Designing a nanobody against a Uma2 family endonuclease

The target is a Uma2 family endonuclease from cyanobacteria, possibly one domain of the full protein.

Target sequence: MTPLPEHEVAKIFIADFIKILLEELSIDFWPLGSTTFKNKAMWQGIEPDDCFYIQNEAAVRQKDRLDLATDPPPDLALEVDVTSPTNREIYEGLKVPELWQFNRGKLTIYLLQDNGKYVESTQSAIFPNLPVVDVIPVYLERAKIEGRNQTMRAFRAWVSSETGFLA

Starting nanobody: QVQLQESGGGLVQAGGSLRLSCAASGITSSIVFMAWYRQTPGKQRERIAIIFSDGAKLYVDSVKGRFTISRDDAKNTMYLQMNSLIPEDTAVYYCNLITVDDGRSQKFWGRGTQVTVSS

Predicted complex (target, then binder):
């Protein structure tokens, strides 16, 4: 499979925006990229485009291998150009609390409920104080015009101004 | 409560100019960006210009070089200067505002203003 440049730019830049959010909010995290997650009891596996551990960052950063029978899932998974209900069901089975799907310029967030099913949300549970669904897509478009470094600096400045105002 | 009111639309000959205004009232929150959208019958709304709180501006290719977005912060008013109009610019133009208040994002729309460009 040969990924399109547009797919790779979206994947990498959205993950960079997520890292900026986590850094500016002083939230510790461990990024694991496209790690394959398997649940042997359910005979299911998936490789996200990116993923992040937050709640259990310290516990997983010291492990060479993860086993979801004994280790927690990532807190956040990212999928680009994939909106299959089958993939969402796999993430539900792995109990990933928050799933981001980006397709055709639109960011959609799914939050895992107590009944084990996703519900679409306009807000991130990880970043509840920032309008990431509306803002990230336009900053991605801004990057195509102003270039990566200028846009990441502008995004960081914006995040800092919104969180510093509250602190 | 936030309200957005567009004005400045109308009938204009091809090659002409219009200036759209979006007056915002009731803003008590931090502005993330303001934008202009347009919609022709049977099509989805298209975002054609954005102005960010730091002053950065983006345009779609079809209007780049002909349209200019601007903002007057003292009046809480956004503008769209539309030059070299062509019949394909005929649409309802909507103003859009995204704000953040106490951790909550909100999206607001105006009622729209008709622009009709005759050949």
């Amino acid at each position: 499979m040969t990924p399109l440049p547009e797919h790779e730019v979206a994947k990498i830049f959205i993950a960079d925006f997520i890292k900026i959010l986590l850094e500016e909010l002083s939230i510790d995290f461990w990024p694991l990229g496209s790690t394959t997650f398997k649940n042997k009891a359910m005979w299911q596996g998936i490789e996200p485009d990116d993923c992040f551990y937050i709640q259990n960052e310290a516990a997983v950063r010291q492990k060479d291998r993860l086993d979801l029978a004994t280790d927690p899932p990532p807190d956040l998974a990212l999928e680009v150009d994939v909106t299959s209900p089958t993939n969402r069901e796999i993430y539900e089975g792995l109990k990933v609390p928050e799933l981001w799907q980006f397709n055709r310029g639109k960011l959609t967030i799914y939050l895992l409920q107590d009944n084990g099913k996703y519900v679409e949300s306009t807000q991130s549970a990880i970043f509840p104080n920032l309008p990431v669904v509306d803002v990230i897509p336009v900053y991605l478009e801004r990057a195509k015009i102003e270039g990566r470094n200028q846009t990441m600096r502008a995004f960081r400045a914006w995040v800092s101004s919104e969180t510093g105002f509250l602190a | 409560q936030v309200q957005l009111q567009e004005s400045g639309g109308g009938l204009v000959q091809a090659g002409g100019s219009l200036r759209l205004s979006c007056a915002a009232s009731g803003i008590t929150s931090s502005i993330v960006f303001m934008a202009w959208y347009r919609q022709t019958p049977g099509k989805q709304r298209e975002r054609i210009a954005i102005i960010f709180s730091d002053g950065a501006k983006l345009y779609v290719d079809s209007v780049k070089g002909r349209f200019t977005i601007s903002r007057d912060d003292a009046k809480n008013t956004m503008y769209l200067q539309m030059n070299s109009l062509i019949p394909e610019d005929t649409a309802v133009y909507y103003c859009n505002l995204i704000t953040v208040d106490d951790g909550r994002s909100q999206k607001f729309w105006g009622r729209g203003t008709q622009v009709t460009v005759s050949s």

The site is mostly helical. Target residues Pro131, Val138, Tyr139, Ile145 and Trp158 offer nonpolar surface, interspersed with the charges of Asp134, Glu141, Arg142 and Glu162. Numbering is sequential along each chain and follows no antibody scheme.

All structures and outcomes here are computed predictions, not laboratory measurements. Each trial modifies the best design so far, called the reference, and is compared with it.

Trial 1. Under I31N, I98L and R104K, predicted binding is better. In CDR1, Ile31 has no steady partner, whereas Asn31 lies against target Trp158 and hydrogen-bonds to Ser161. In CDR3, Leu98 turns a grazing contact with target Asp134 into packing against it and Pro131, while Lys104 gives up a marginal contact with Gln123. Binder Phe33 also shifts from target Val138 to Val135, Tyr139 and Trp158. No change can be credited alone, and all three enter the reference.

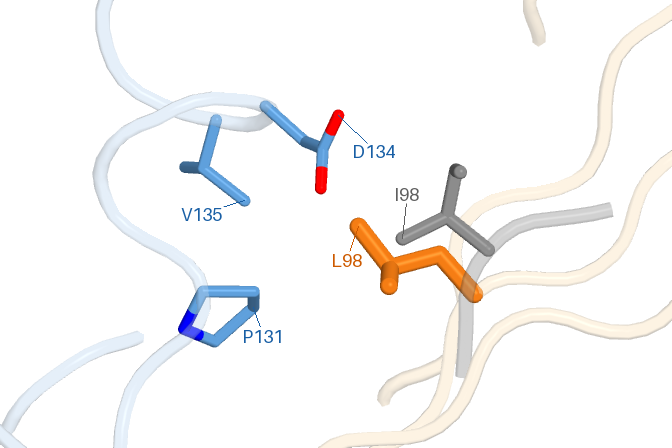
I98L is shown with the old side chain gray, the new one orange, and target Pro131, Asp134 and Val135 blue. Dashes in these pictures mark polar contacts in a single prediction; the text counts only contacts that most of the models share.

Trial 2. Per the model, F52L with V100T probably leaves recognition of the target intact. Leucine keeps the CDR2 phenylalanine's contacts with target Val138, Tyr139 and Arg142, suggesting that a ring is not essential. In CDR3, Thr100 loses target Pro131 but adds a hydrogen bond to Glu162, perhaps an even trade. The reference stays.

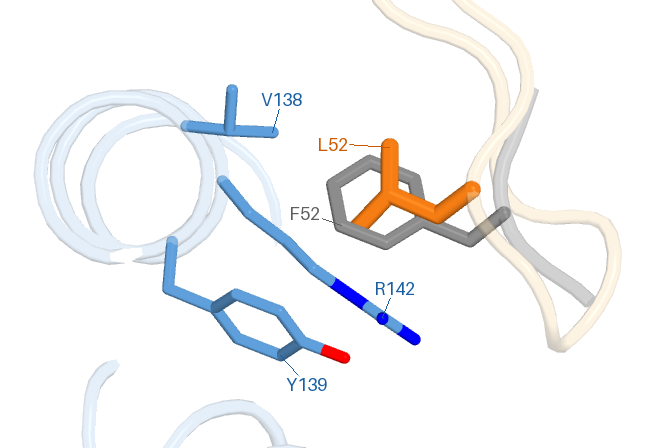
F52L is shown against target Val138, Tyr139 and Arg142.

Trial 3. N31Q and D54S in the binder are expected to lower affinity sharply. No reliable complex emerges, so the new contacts are unknown. Serine cannot reproduce the salt bridge from Asp54 in CDR2 to target Arg142, and glutamine may be too long for Asn31's place beside target Trp158 and Ser161. Neither is kept.

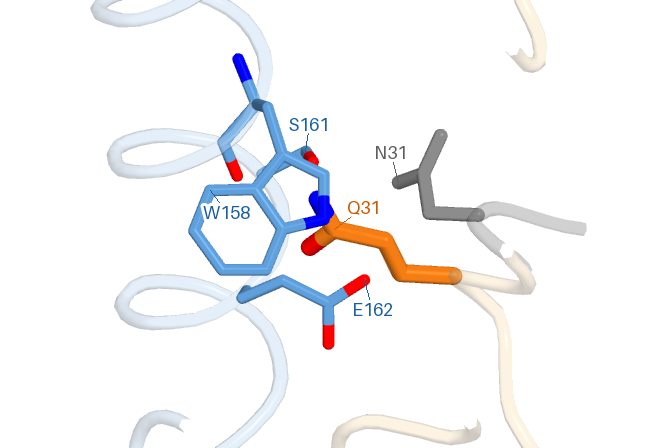
N31Q is laid onto the reference pose near target Trp158, Ser161 and Glu162.

Trial 4. With N31L and G103Y, predicted binding suffers. Tyr103 in CDR3 rests on target Asn129, which glycine only brushes, but Leu31 loses Trp158 and Ser161, and binder Phe33 returns to target Val138. This resembles the starting arrangement with Ile31, hinting that an aliphatic residue suits position 31 poorly. Both changes are dropped.

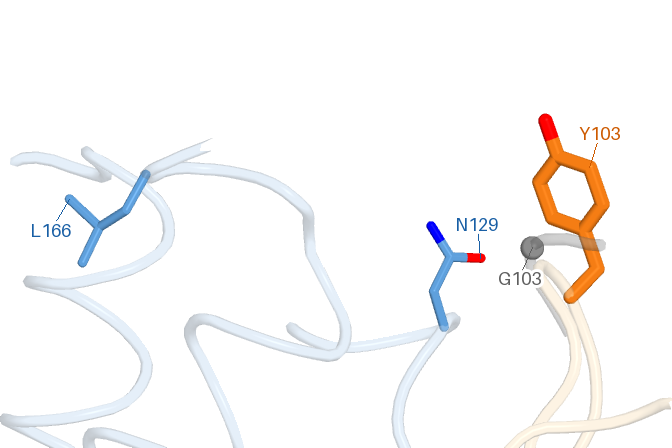
G103Y appears beside target Asn129 and Leu166.

Trial 5. Looking at F33S, I50V and G103K, the computed verdict is strongly unfavorable, and the variant cannot be placed with confidence. Ser33 removes the ring covering target Val135, Tyr139 and Trp158, Val50 shortens a CDR2 contact with Val138, and Lys103 adds charge near Asn129 and Leu166. Lost nonpolar packing is a plausible cause. The reference stands.

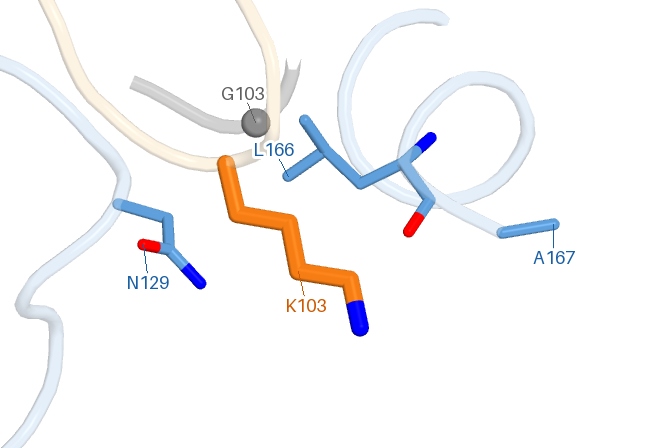
G103K is overlaid on the reference pose by target Asn129, Leu166 and Ala167.

Trial 6. Under F52M, A56D and S105P, modelled binding is far worse, with no dependable pose. Flexible methionine replaces the ring on target Val138, Tyr139 and Arg142, aspartate replaces a compact CDR2 alanine against Arg142, and proline constrains CDR3 where serine meets Pro131. Any of these could disturb the fit, and none is retained.

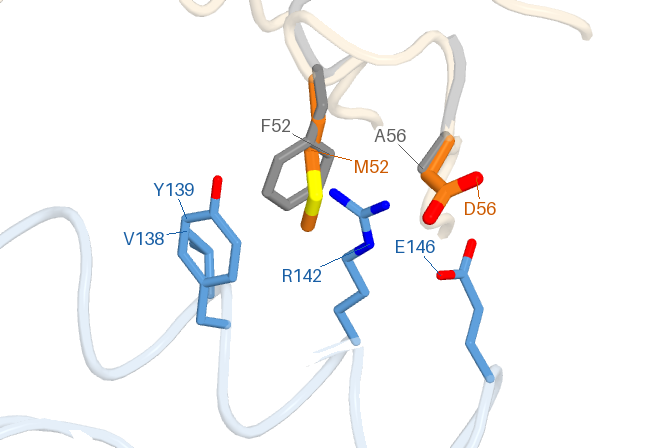
F52M and A56D are laid onto the reference pose near target Val138, Tyr139, Arg142 and Glu146.

Trial 7. Per the model, L98Y with S105T probably impairs recognition severely. Thr105 preserves serine's contact with target Pro131, but Tyr98 loses that proline and holds only Asp134. In CDR1, Asn31 loses its bond to target Ser161, and Phe33 leaves Val135 and Tyr139. The bulkier residues may displace the binder, and both are discarded.

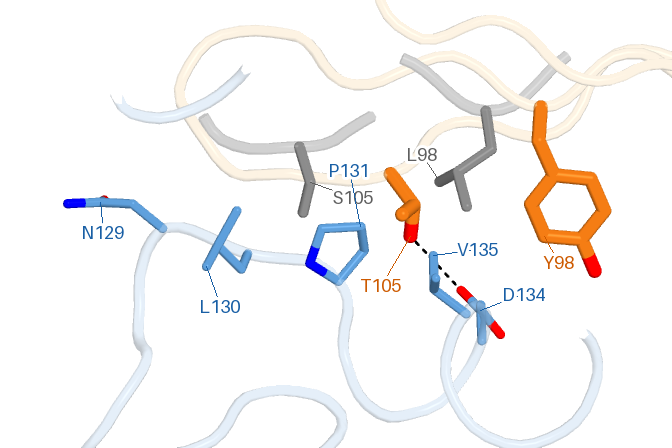
L98Y and S105T are shown with target Pro131, Asp134 and their neighbors.

Trial 8. V32K and V100I in the binder are expected to leave affinity intact. Neither valine nor lysine at CDR1 position 32 has a steady target partner. Ile100 keeps valine's contacts with target Pro131 and Glu162 and also reaches Trp158, but the pair brings no net gain and is not adopted.

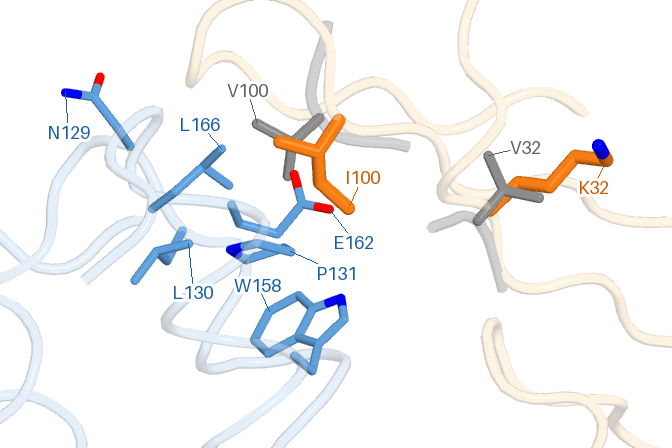
V100I and V32K are shown with target residues including Pro131, Trp158 and Glu162.

Trial 9. On the matter of D54G and G103I, predicted binding suffers badly, and no convincing complex forms. Gly54 removes the salt bridge to target Arg142, while Ile103 adds bulk where glycine skims Asn129 and Leu166. As in trial 3, losing Asp54 accompanies a large drop, although neither trial isolates it. The reference is unchanged.

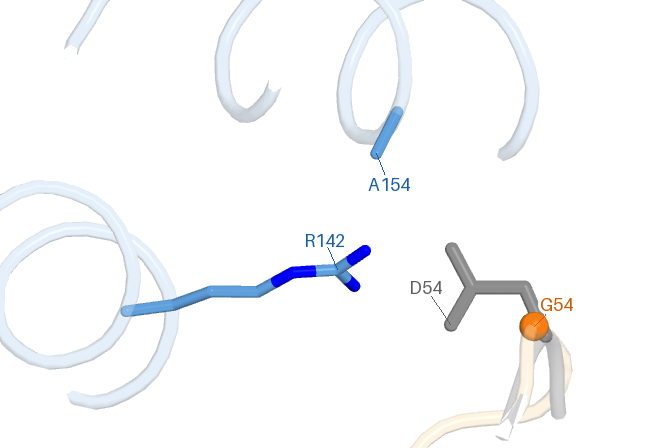
D54G is overlaid on the reference pose beside target Arg142 and Ala154.

Trial 10. For F52Y and L58K, the computed verdict is strongly unfavorable, without a trustworthy pose. Leu58 in CDR2 lies across target Glu141, Arg142 and Ile145, so lysine would bring positive charge close to the arginine. Tyr52 adds a hydroxyl that may be hard to accommodate against target Val138 and Tyr139. Both are set aside.

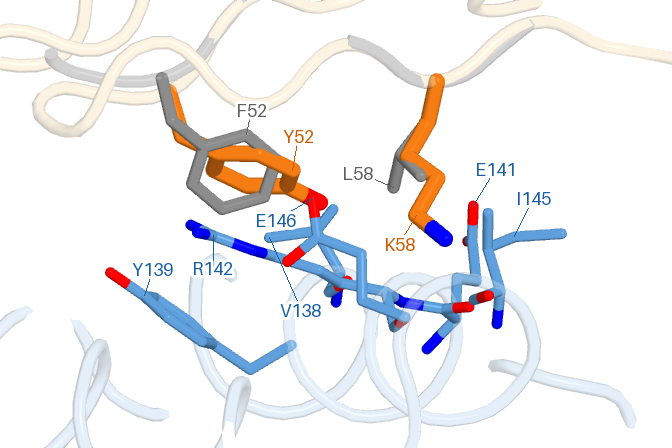
F52Y and L58K are laid onto the reference pose near target Val138, Tyr139, Glu141, Arg142 and Ile145.

Trial 11. Under S29T and V100T, predicted binding is essentially unaffected. Position 29 in CDR1 makes no steady contact either way. Thr100 again hydrogen-bonds to target Glu162, this time keeping Pro131, although binder Leu98 loses that proline. Threonine's valine-like shape probably explains the tolerance. The reference stays.

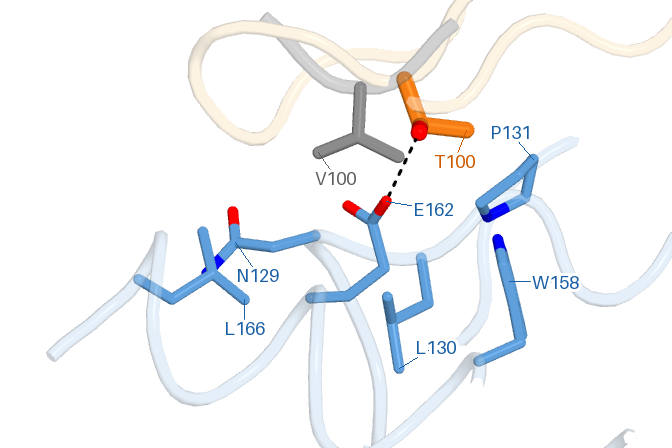
V100T appears among target residues including Pro131, Trp158 and Glu162.

Trial 12. Per the model, L58F probably impairs recognition severely. The ring retains target Arg142 and Ile145 but exchanges Glu141 for Glu146. Across the interface, binder Asn31 loses its bond to Ser161, and binder Phe33 loses Val135 and Tyr139. Extra bulk at this one position seems to unseat CDR1, and leucine remains.

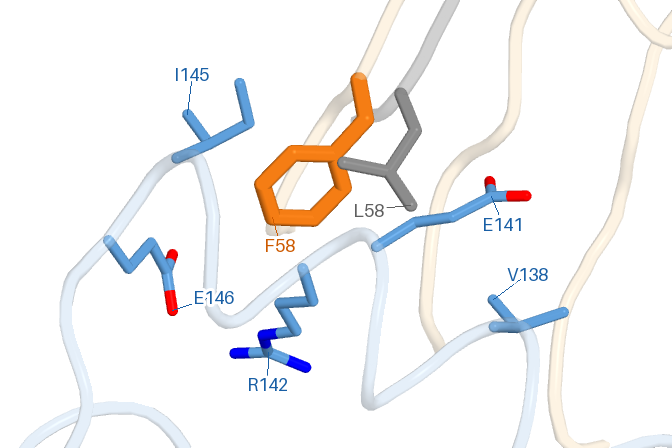
L58F is shown with target Val138, Glu141, Arg142, Ile145 and Glu146.

Trial 13. L58A in the binder is expected to lower affinity greatly, and yields no reliable complex. Alanine is presumably too short to cover target Ile145 and the aliphatic stems of Glu141 and Arg142. Together with trial 12, this argues for a narrow size preference, and Leu58 stays.

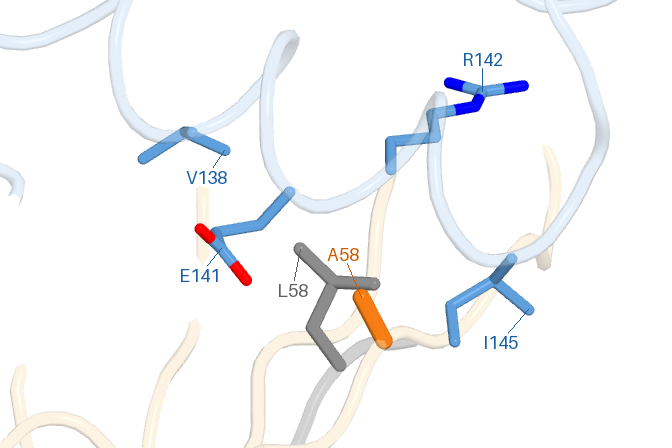
L58A is overlaid on the reference pose by target Val138, Glu141, Arg142 and Ile145.

Trial 14. With L98H and V100I, modelled binding suffers heavily. Ile100 keeps target Pro131 and Glu162, but His98, like tyrosine earlier, holds Asp134 and loses Pro131. Binder Asn31 again loses its Ser161 bond, and binder Phe33 leaves Tyr139 and Trp158. Since V100I is tolerated in trial 8, the polar ring at 98 is the likelier cause. Neither change is kept.

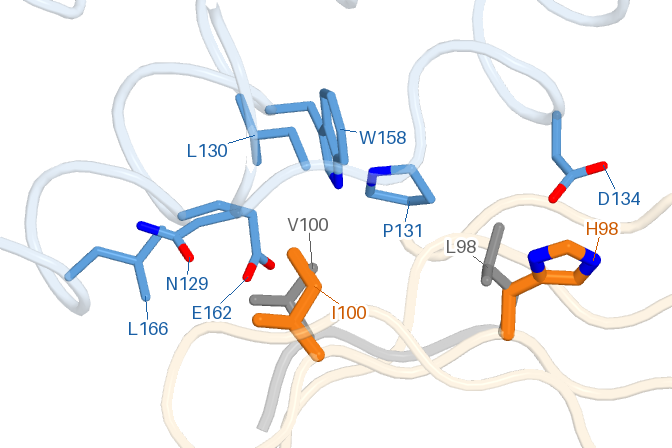
V100I and L98H are shown with target residues including Pro131, Asp134, Trp158 and Glu162.

Trial 15. Looking at V32K alone, the predicted binding verdict is favorable. Neither side chain steadily touches the target, so contacts do not explain the gain. Longer-range attraction to this acidic site is one possibility, and V100I may mask the benefit in trial 8. Lys32 joins the reference.

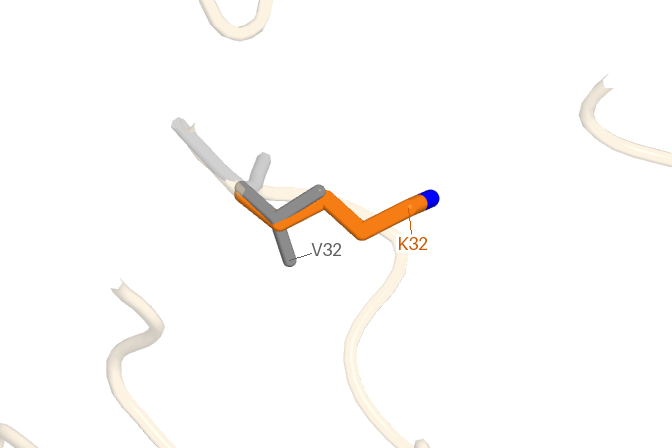
V32K is shown with no target residue close enough to draw.

Trial 16. Under S53P and G55D, both in CDR2, predicted binding is better. Ser53 only grazes target Tyr139 and Trp158, whereas Pro53 packs against the tryptophan. Proline pairs well with aromatic rings and may also stiffen the loop. Asp55, like glycine, has no steady partner, though an indirect contribution remains possible. Both changes are carried forward.

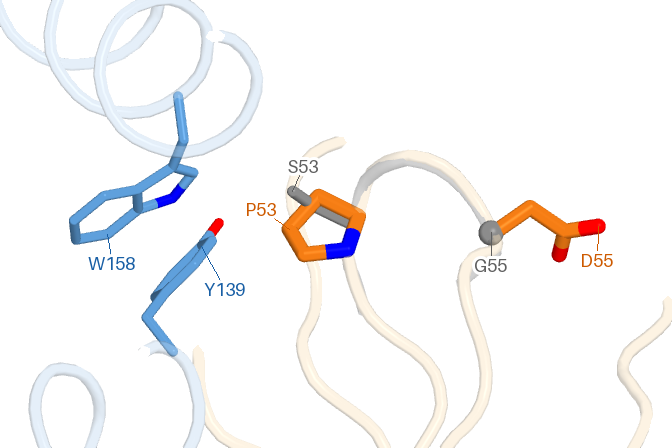
S53P and G55D are shown with target Tyr139 and Trp158.

Trial 17. Per the model, F52L with K107E probably impairs recognition. Leu52 again preserves the contacts with target Val138, Tyr139 and Arg142. In CDR3, Glu107 forfeits lysine's salt bridge to target Asp134 and finds no replacement. Given trial 2, the charge reversal is the more plausible cause. Neither change is retained.

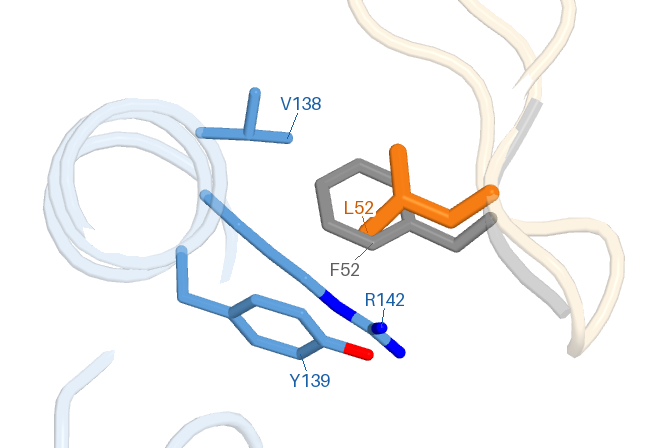
F52L appears beside target Val138, Tyr139 and Arg142.

Trial 18. A56S in the binder is expected to leave affinity about the same. Serine keeps alanine's packing against target Arg142 and adds hydrogen bonds to Arg142 and Glu146. These may merely repay the cost of stripping water from the polar groups. Ala56 stays.

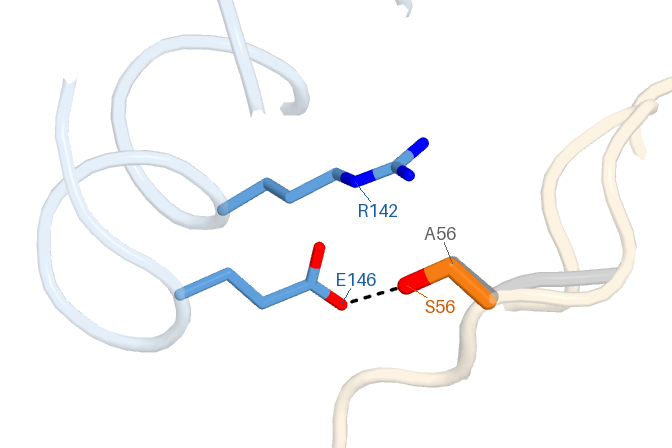
A56S is shown with target Arg142 and Glu146.

The best design is that of trial 16, carrying I31N, V32K, S53P, G55D, I98L and R104K. It is predicted to bind far better than the starting nanobody, with a confidently modelled interface.

Final sequence: QVQLQESGGGLVQAGGSLRLSCAASGITSSNKFMAWYRQTPGKQRERIAIIFPDDAKLYVDSVKGRFTISRDDAKNTMYLQMNSLIPEDTAVYYCNLLTVDDGKSQKFWGRGTQVTVSS

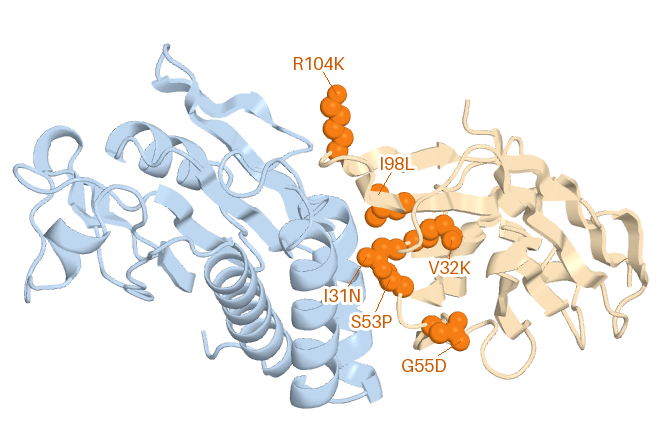
The final complex shows the target in pale blue and the binder in pale orange, with side chains that differ from the start as orange spheres.

For this target, the predictions favor closely fitted nonpolar side chains. Binder Phe33 covers target Val135, Tyr139 and Trp158, with Pro53 also on the tryptophan. Binder Ile50 and Phe52 share target Val138, and leucine appears acceptable at 52. The clearest preference is for leucine at 58, against target Glu141, Arg142 and Ile145. Leucine also seems best suited at 98, over target Pro131 and Asp134, while position 100 tolerates valine or threonine.

Around this core, the predictions favor complementary polar groups. In the final model, binder Asn31 hydrogen-bonds to target Ser161 and Glu162, and binder Asp54, Lys107 and framework Arg47 form salt bridges with target Arg142, Asp134 and Glu141, respectively. Lysine is favored at 32 despite lacking a steady contact, whereas extra hydrogen bonds from 56 or 100 bring no evident gain. The predictions argue against enlarging or truncating Leu58 and, less certainly because those changes come in combination, against polar rings at 98, removing the Phe33 ring, or giving up the charges of Asp54 and Lys107.